The target is excreted virulence factor EspC (Type VII ESX diderm) from Actinoplanes.

Target sequence: MPDRGAELGVDLYWLSTVANDDLPSVANVFTDASTNLSSAGASVDALMRRPSAFGGGTSPIFEGWHGLHATTLRFLNDTVDSLEDTSRALNLAIDHYTDTDTEAKRAFDEKTAQLGAATPAPVK

Starting binder: MDEAFEKYLKEIQRTVVELLKPAEKVSDRLNFAFIKIKDKATSEKNKKAFRIIEAAPDSLNKGYFESFGKFKSRPEDFEELLKKKQ

Co-folded model of the target and the binder:
Amino acid sequence: MPDRGAELGVDLYWLSTVANDDLPSVANVFTDASTNLSSAGASVDALMRRPSAFGGGTSPIFEGWHGLHATTLRFLNDTVDSLEDTSRALNLAIDHYTDTDTEAKRAFDEKTAQLGAATPAPVK
Amino acid sequence: MDEAFEKYLKEIQRTVVELLKPAEKVSDRLNFAFIKIKDKATSEKNKKAFRIIEAAPDSLNKGYFESFGKFKSRPEDFEELLKKKQ
């Protein structure tokens, strides 16, 4: 039998921890990877731009690297945006449920008081 | 030069592999949360919010698991790109 209030409110609380803890934590991992890769790529870019052989010109290896680097950074950054968008959408859905179901809101708020608001992502 | 380039490629490959586990874990947690809510909240006034929650795993998978899976399976493609160094 569906429990329209209390069980839903508890399930929404746990969903809020996915939206506000887990998704941001993964987004931070991807952001850190993007930052590290951007730094590593700057070093390679500097090395590849040096005139080192006959004309210091571009090579197929440099063009291949540049394409991979740009694609990887775009993938990482787009993934961060997707995780953040998903978190935002889930919070809107949770707000809708708690706005329209008083028993769910009570149970959600009780869990929040009991266990704390969804924990912020770990801070360094 | 070739050494620095290969070192960079190893860092990309290592980075992609290290991101796989966190991404899969959050997708699994999201699917599990949806399954729990699906059984309790589908039949009445909450259809709009239910559809948002229902769509979240698919939206996330289209955004990054498809692209991420392609990266994970691309070491051979990347090695082929290296073989074009003429």

Nothing here was measured in a lab: all structures and outcomes are computed predictions.

## Variant 1

Q: Mutating the binder's Y to L at position 8 and F to H at 68 would impair recognition of the target. True?

A: True, predicted recognition suffers, and the starting binder remains the baseline, the best design so far. Its Y8 lies against target L37 and W65 and hydrogen-bonds to H69, while its F68 meets target F75. The variant cannot be placed reliably, so neither mutation can be singled out.

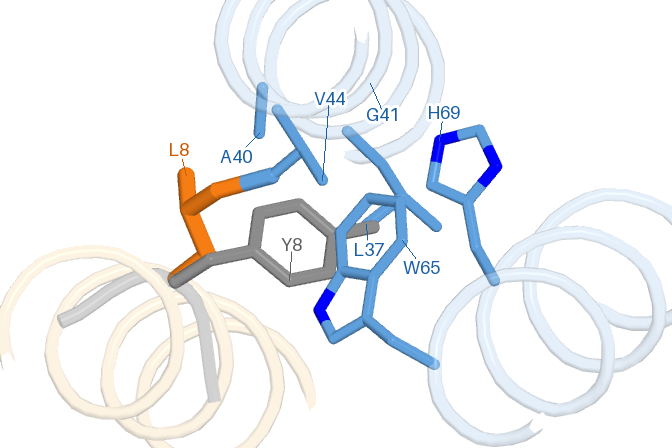
Y to L at position 8 near target W65 and H69, with the old side chain gray, the new orange and target residues blue. These views use one predicted model apiece and draw its polar contacts as dashes; the text goes by what most predictions agree on, which may be fewer bonds.

## Variant 2

Q: Judge P to L at position 22, A to S at 41 and K to A at 45: does binding drop?

A: Yes, predicted binding drops steeply, leaving no dependable complex. In the baseline, P22 touches target V26, A41 sits against target L8 and Y97, and K45 hydrogen-bonds to the target's T100 backbone. Alanine cannot make that side-chain bond, one possible cost.

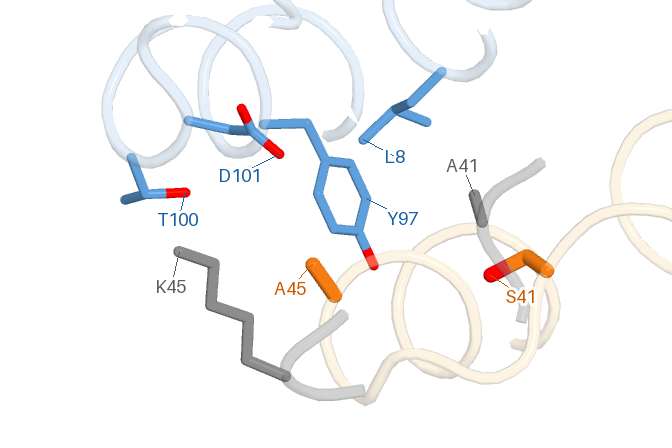
A to S at 41 and K to A at 45, near target L8, Y97 and T100.

## Variant 3

Q: Could I to R at position 37 and A to E at 41 cost the binder some grip?

A: Yes, the modelled grip loosens greatly, and the pose is uncertain. Binder I37 contacts target D11 and L15, with A41 nearby. Two charges probably suit this largely hydrophobic patch poorly.

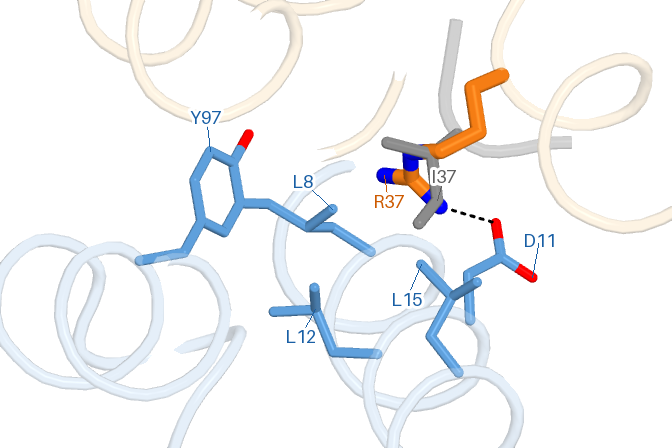
I to R at 37, near target D11 and L15.

## Variant 4

Q: Following F to A at position 50 and A to D at 56, how does binding compare with the baseline?

A: It is predicted to be far worse, with no trustworthy pose. Binder F50 bonds to target Y97 through its backbone, so losing the ring may matter more for folding. Aspartate at 56 would press a charge against the target's nonpolar L90.

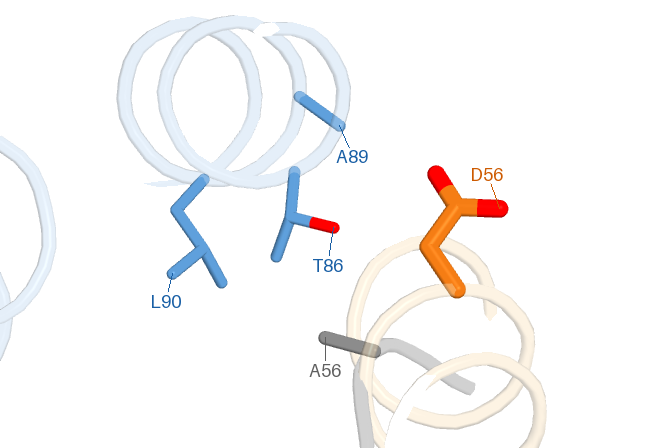
A to D at 56 near target L90, with the variant laid onto the earlier pose.

## Variant 5

Q: A to I at position 33 and S to R at 67 would impair recognition. True?

A: Not true; predicted recognition improves, and both mutations enter the baseline. Binder I33 keeps alanine's contact with target L15 and adds W14. R67 still meets target F75 but also reaches D78 and hydrogen-bonds to S82. Both longer side chains plausibly help, one covering hydrophobic surface, the other reaching polar partners.

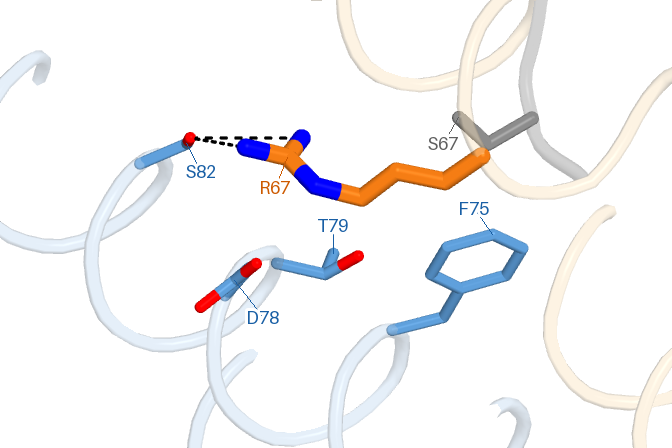
S to R at 67, near target F75, D78 and S82.

## Variant 6

Q: Judge A to F at position 4, R to K at 29 and A to P at 49: does binding drop?

A: Yes, computed binding falls sharply, and no reliable complex emerges. Binder A4 has no steady partner, R29 forms a salt bridge with target D22, and A49 rests on target A93, H96 and Y97. Lysine preserves the charge, and these contacts do not reveal the cause.

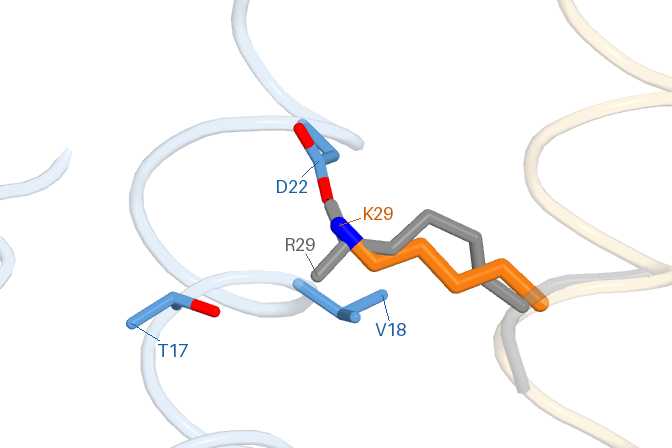
R to K at 29, near target V18 and D22.

## Variant 7

Q: Could D to A at position 39 and A to P at 49 weaken the grip?

A: Yes, the predicted grip is much looser and the placement unclear. Binder D39 bonds to target R4 through its backbone, which alanine retains. Proline can strain a helix, but its effect is not isolated here.

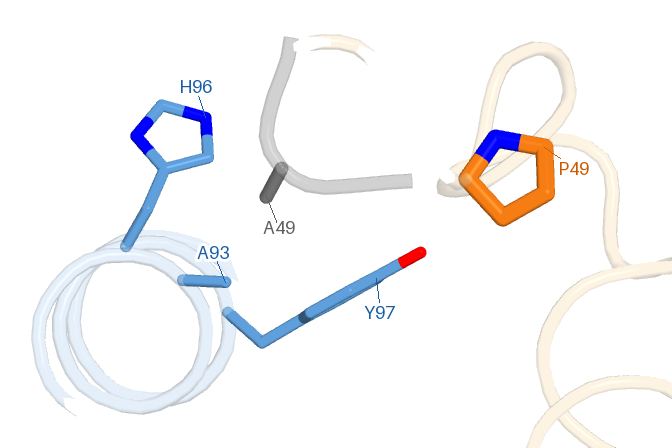
A to P at 49 near target A93, H96 and Y97, with the variant laid onto the earlier pose.

## Variant 8

Q: Following L to Q at position 30, F to E at 50 and E to V at 66, how does binding compare?

A: It is expected to be far worse, and the pose is unresolved. Binder L30 lies against target V18, F50 only grazes target Y97, and E66 has no steady partner. Polar replacements at 30 and 50 may weaken the interface or the binder's own packing.

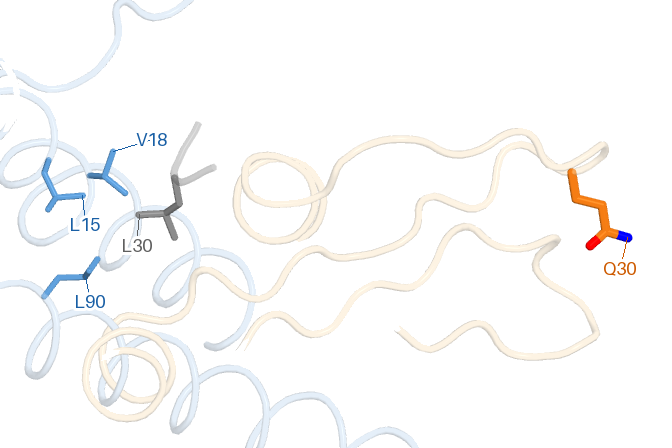
L to Q at 30 near target V18 and L90, with the variant laid onto the earlier pose.

## Variant 9

Q: A to Y at position 41 and L to E at 60 would impair recognition. True?

A: True, predicted recognition is severely impaired, with no credible pose. Tyrosine may crowd the loop site beside target L8 and Y97, while glutamate puts a charge where binder L60 meets target L83 and T86.

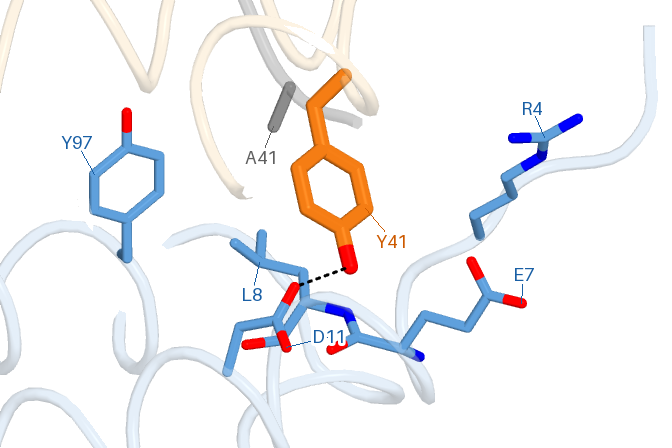
A to Y at 41, near target L8 and Y97.

## Variant 10

Q: Judge Y to L at position 8 and N to E at 46: does binding drop?

A: Yes, modelled binding plunges, and the binder finds no settled position. Leucine cannot supply Y8's hydrogen bond to target H69, and glutamate may disturb N46's bonds to target H96 and T100. Their separate effects are unknown.

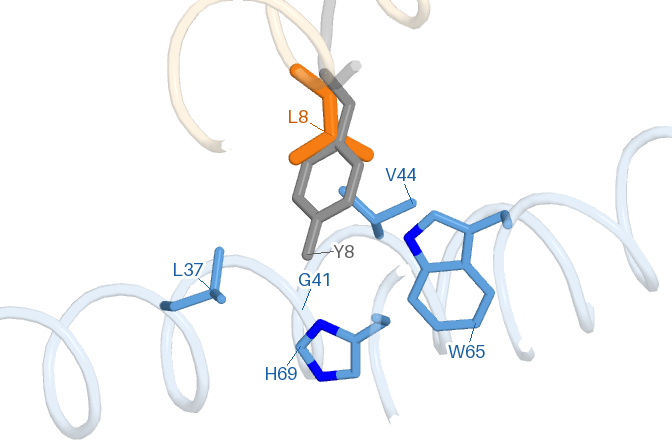
Y to L at 8 near target W65 and H69, with the variant laid onto the earlier pose.

## Variant 11

Q: Could L to V at position 9, P to G at 22 and A to V at 49 loosen the grip?

A: Yes, the computed grip weakens drastically, leaving the pose in doubt. Binder L9 and P22 merely brush target L68 and V26, while A49 sits against target A93, H96 and Y97. Glycine and valine both favor helices weakly, which might contribute.

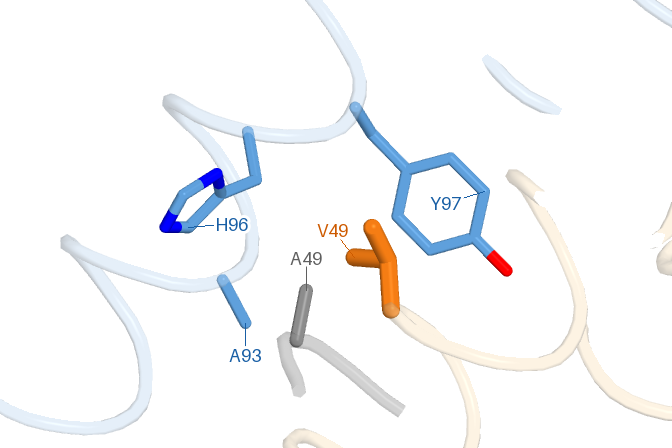
A to V at 49, near target A93, H96 and Y97.

## Variant 12

Q: Following A to V at position 23 and L to I at 81, how does binding compare?

A: It is predicted to be better, and both mutations are kept. Binder V23 meets target F30 as alanine did, perhaps more snugly, and neighboring P22 firms up against target V26. Position 81 has no steady partner before or after, so the contacts explain little.

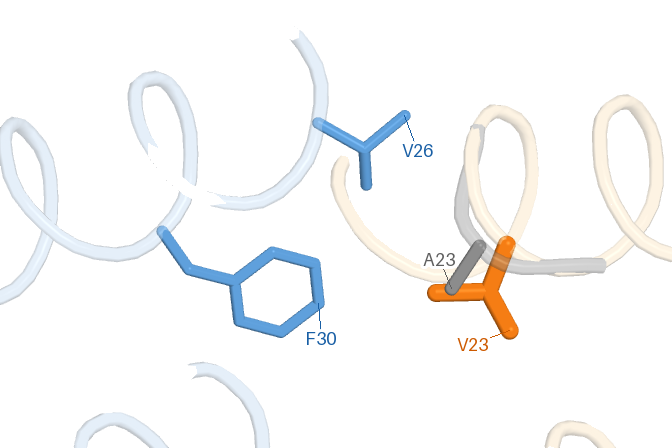
A to V at 23, near target V26 and F30.

## Variant 13

Q: N to S at position 46, Y to L at 64 and K to A at 85 would impair recognition. True?

A: True, modelled recognition is far poorer. Binder S46 loses asparagine's hydrogen bond to target T100, making a backbone bond to Y97 instead. L64 keeps target F75 but loses F30, and R67 lets go of target T79. Position 85 has no steady contact either way. The shorter side chains at 46 and 64 probably lack reach.

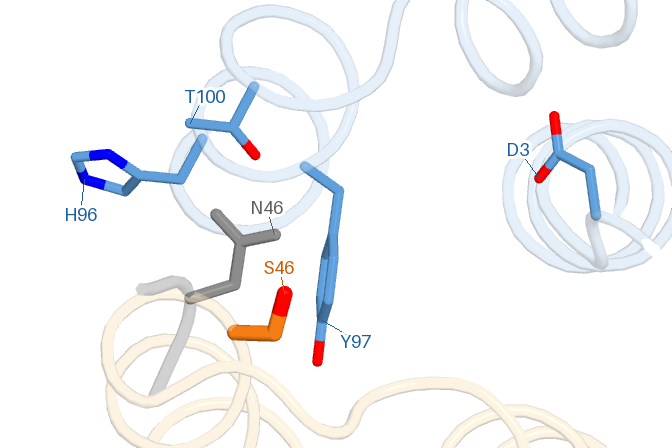
N to S at 46, near target Y97 and T100.

## Variant 14

Q: Judge P to G at position 22 and I to A at 33: does binding drop?

A: Yes, predicted binding drops heavily. Binder G22 scarcely reaches target V26, and A33 keeps target L15 but gives up W14. Both mutations remove nonpolar bulk, a likely reason for the loss.

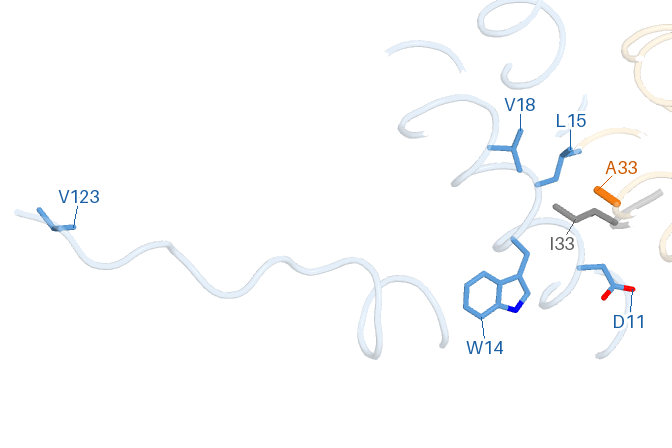
I to A at 33, near target W14 and L15.

## Variant 15

Q: Could T to L at position 15, F to Y at 68 and R to Q at 74 cost some grip?

A: No, the predicted grip tightens, and all three join the baseline. Binder L15 settles onto target A33, which threonine only skimmed, and Y68 retains target F75. Q74 meets target L68 and T71, where arginine had no steady contact. Fuller packing at 15 and 74 may account for the gain.

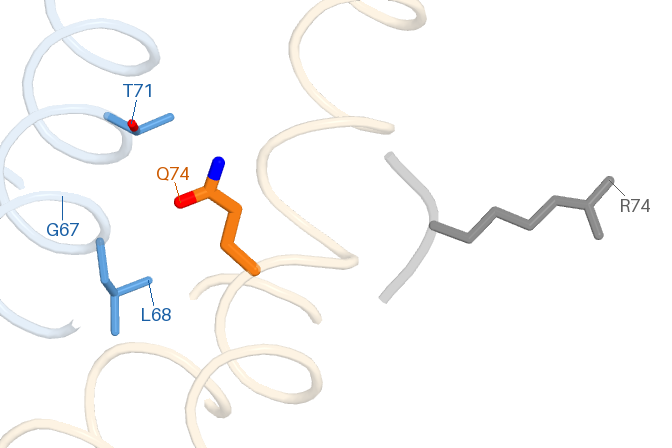
R to Q at 74 near target L68 and T71, with the old binder laid onto the new pose.

## Variant 16

Q: Following A to P at position 49, P to I at 57 and P to A at 75, how does binding compare?

A: It is computed to be better, and all three carry forward. Binder P49 adds target H96 to alanine's current partners, A93 and Y97. Position 57 still has no steady partner, and 75 still just grazes target L68. Removing two prolines may regularize the second helix. P49 also appears in variants 6 and 7, so its effect seems to depend on the surrounding sequence.

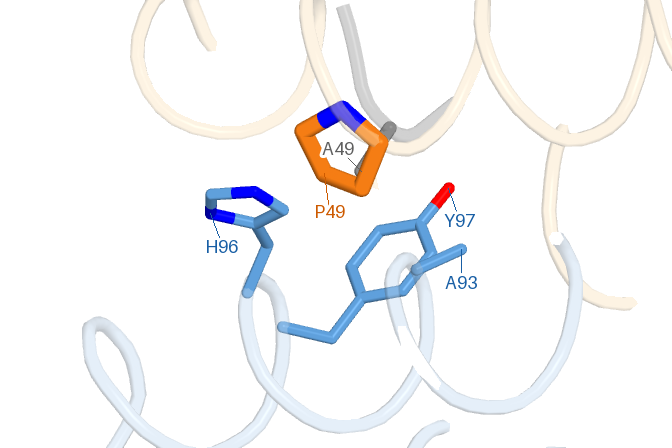
A to P at 49, near target A93, H96 and Y97.

## Variant 17

Q: Y to L at position 8 and R to K at 29 would impair recognition. True?

A: Not true; predicted recognition stays about steady, and the baseline is unchanged. Binder Y8 already lacks its bond to target H69. Leucine keeps target W65 and loses L68, which binder I12 picks up. K29 loses a hydrogen bond to target T17 but preserves the D22 salt bridge. Neither Y8 nor R29 appears essential here.

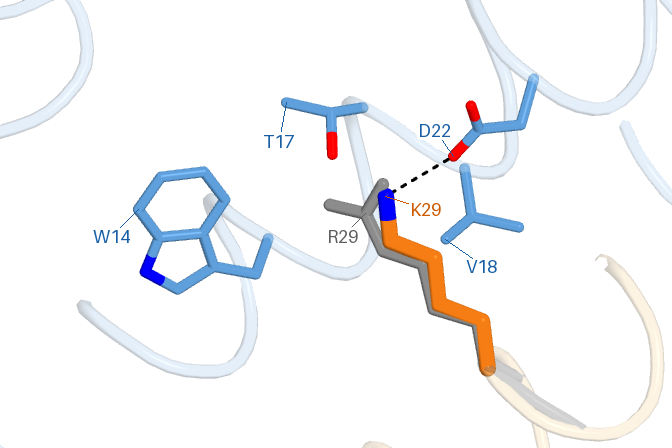
R to K at 29, near target T17 and D22.

## What the target wants

Variant 16 is the best overall, with a confidently modelled interface and far better predicted binding than the start.

Final binder: MDEAFEKYLKEIQRLVVELLKPVEKVSDRLNFIFIKIKDKATSEKNKKPFRIIEAAIDSLNKGYFERYGKFKSQAEDFEEILKKKQ

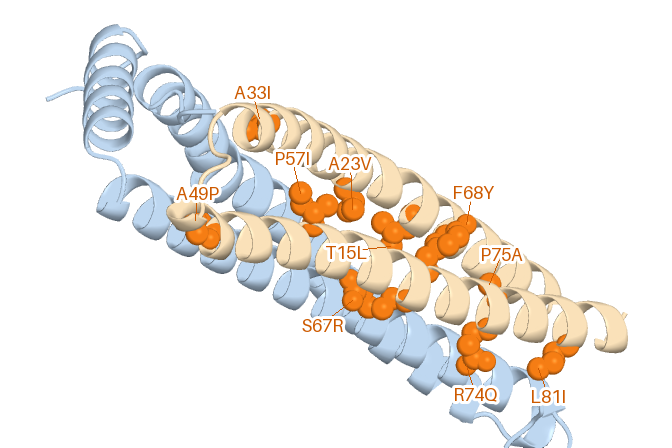
The final complex, with the target pale blue, the binder pale orange and side chains that differ from the start as orange spheres.

The predictions favor broad hydrophobic coverage of the target's helices, though the mutations come in groups and individual roles are inferred. On the binder's first helix, L15 meets target A33, P22 meets V26, V23 meets F30, and I33 and I37 cover target L15, with I33 also reaching W14. On the second, L60 meets target L83, and an aromatic at 64 spans target F30 and F75.

Polar partners complete the fit: binder R or K at 29 for target D22, K45 and N46 near T100, R67 by D78 and T79, and Q74 at T71. Binder position 41 seems best left as alanine, while 49 accepts alanine or, in the final sequence, proline.

The predictions argue against charged or polar replacements at binder positions 30, 37, 41, 56 and 60, against losing the ring at 50, and against shrinking the side chains at 22, 33 and 64.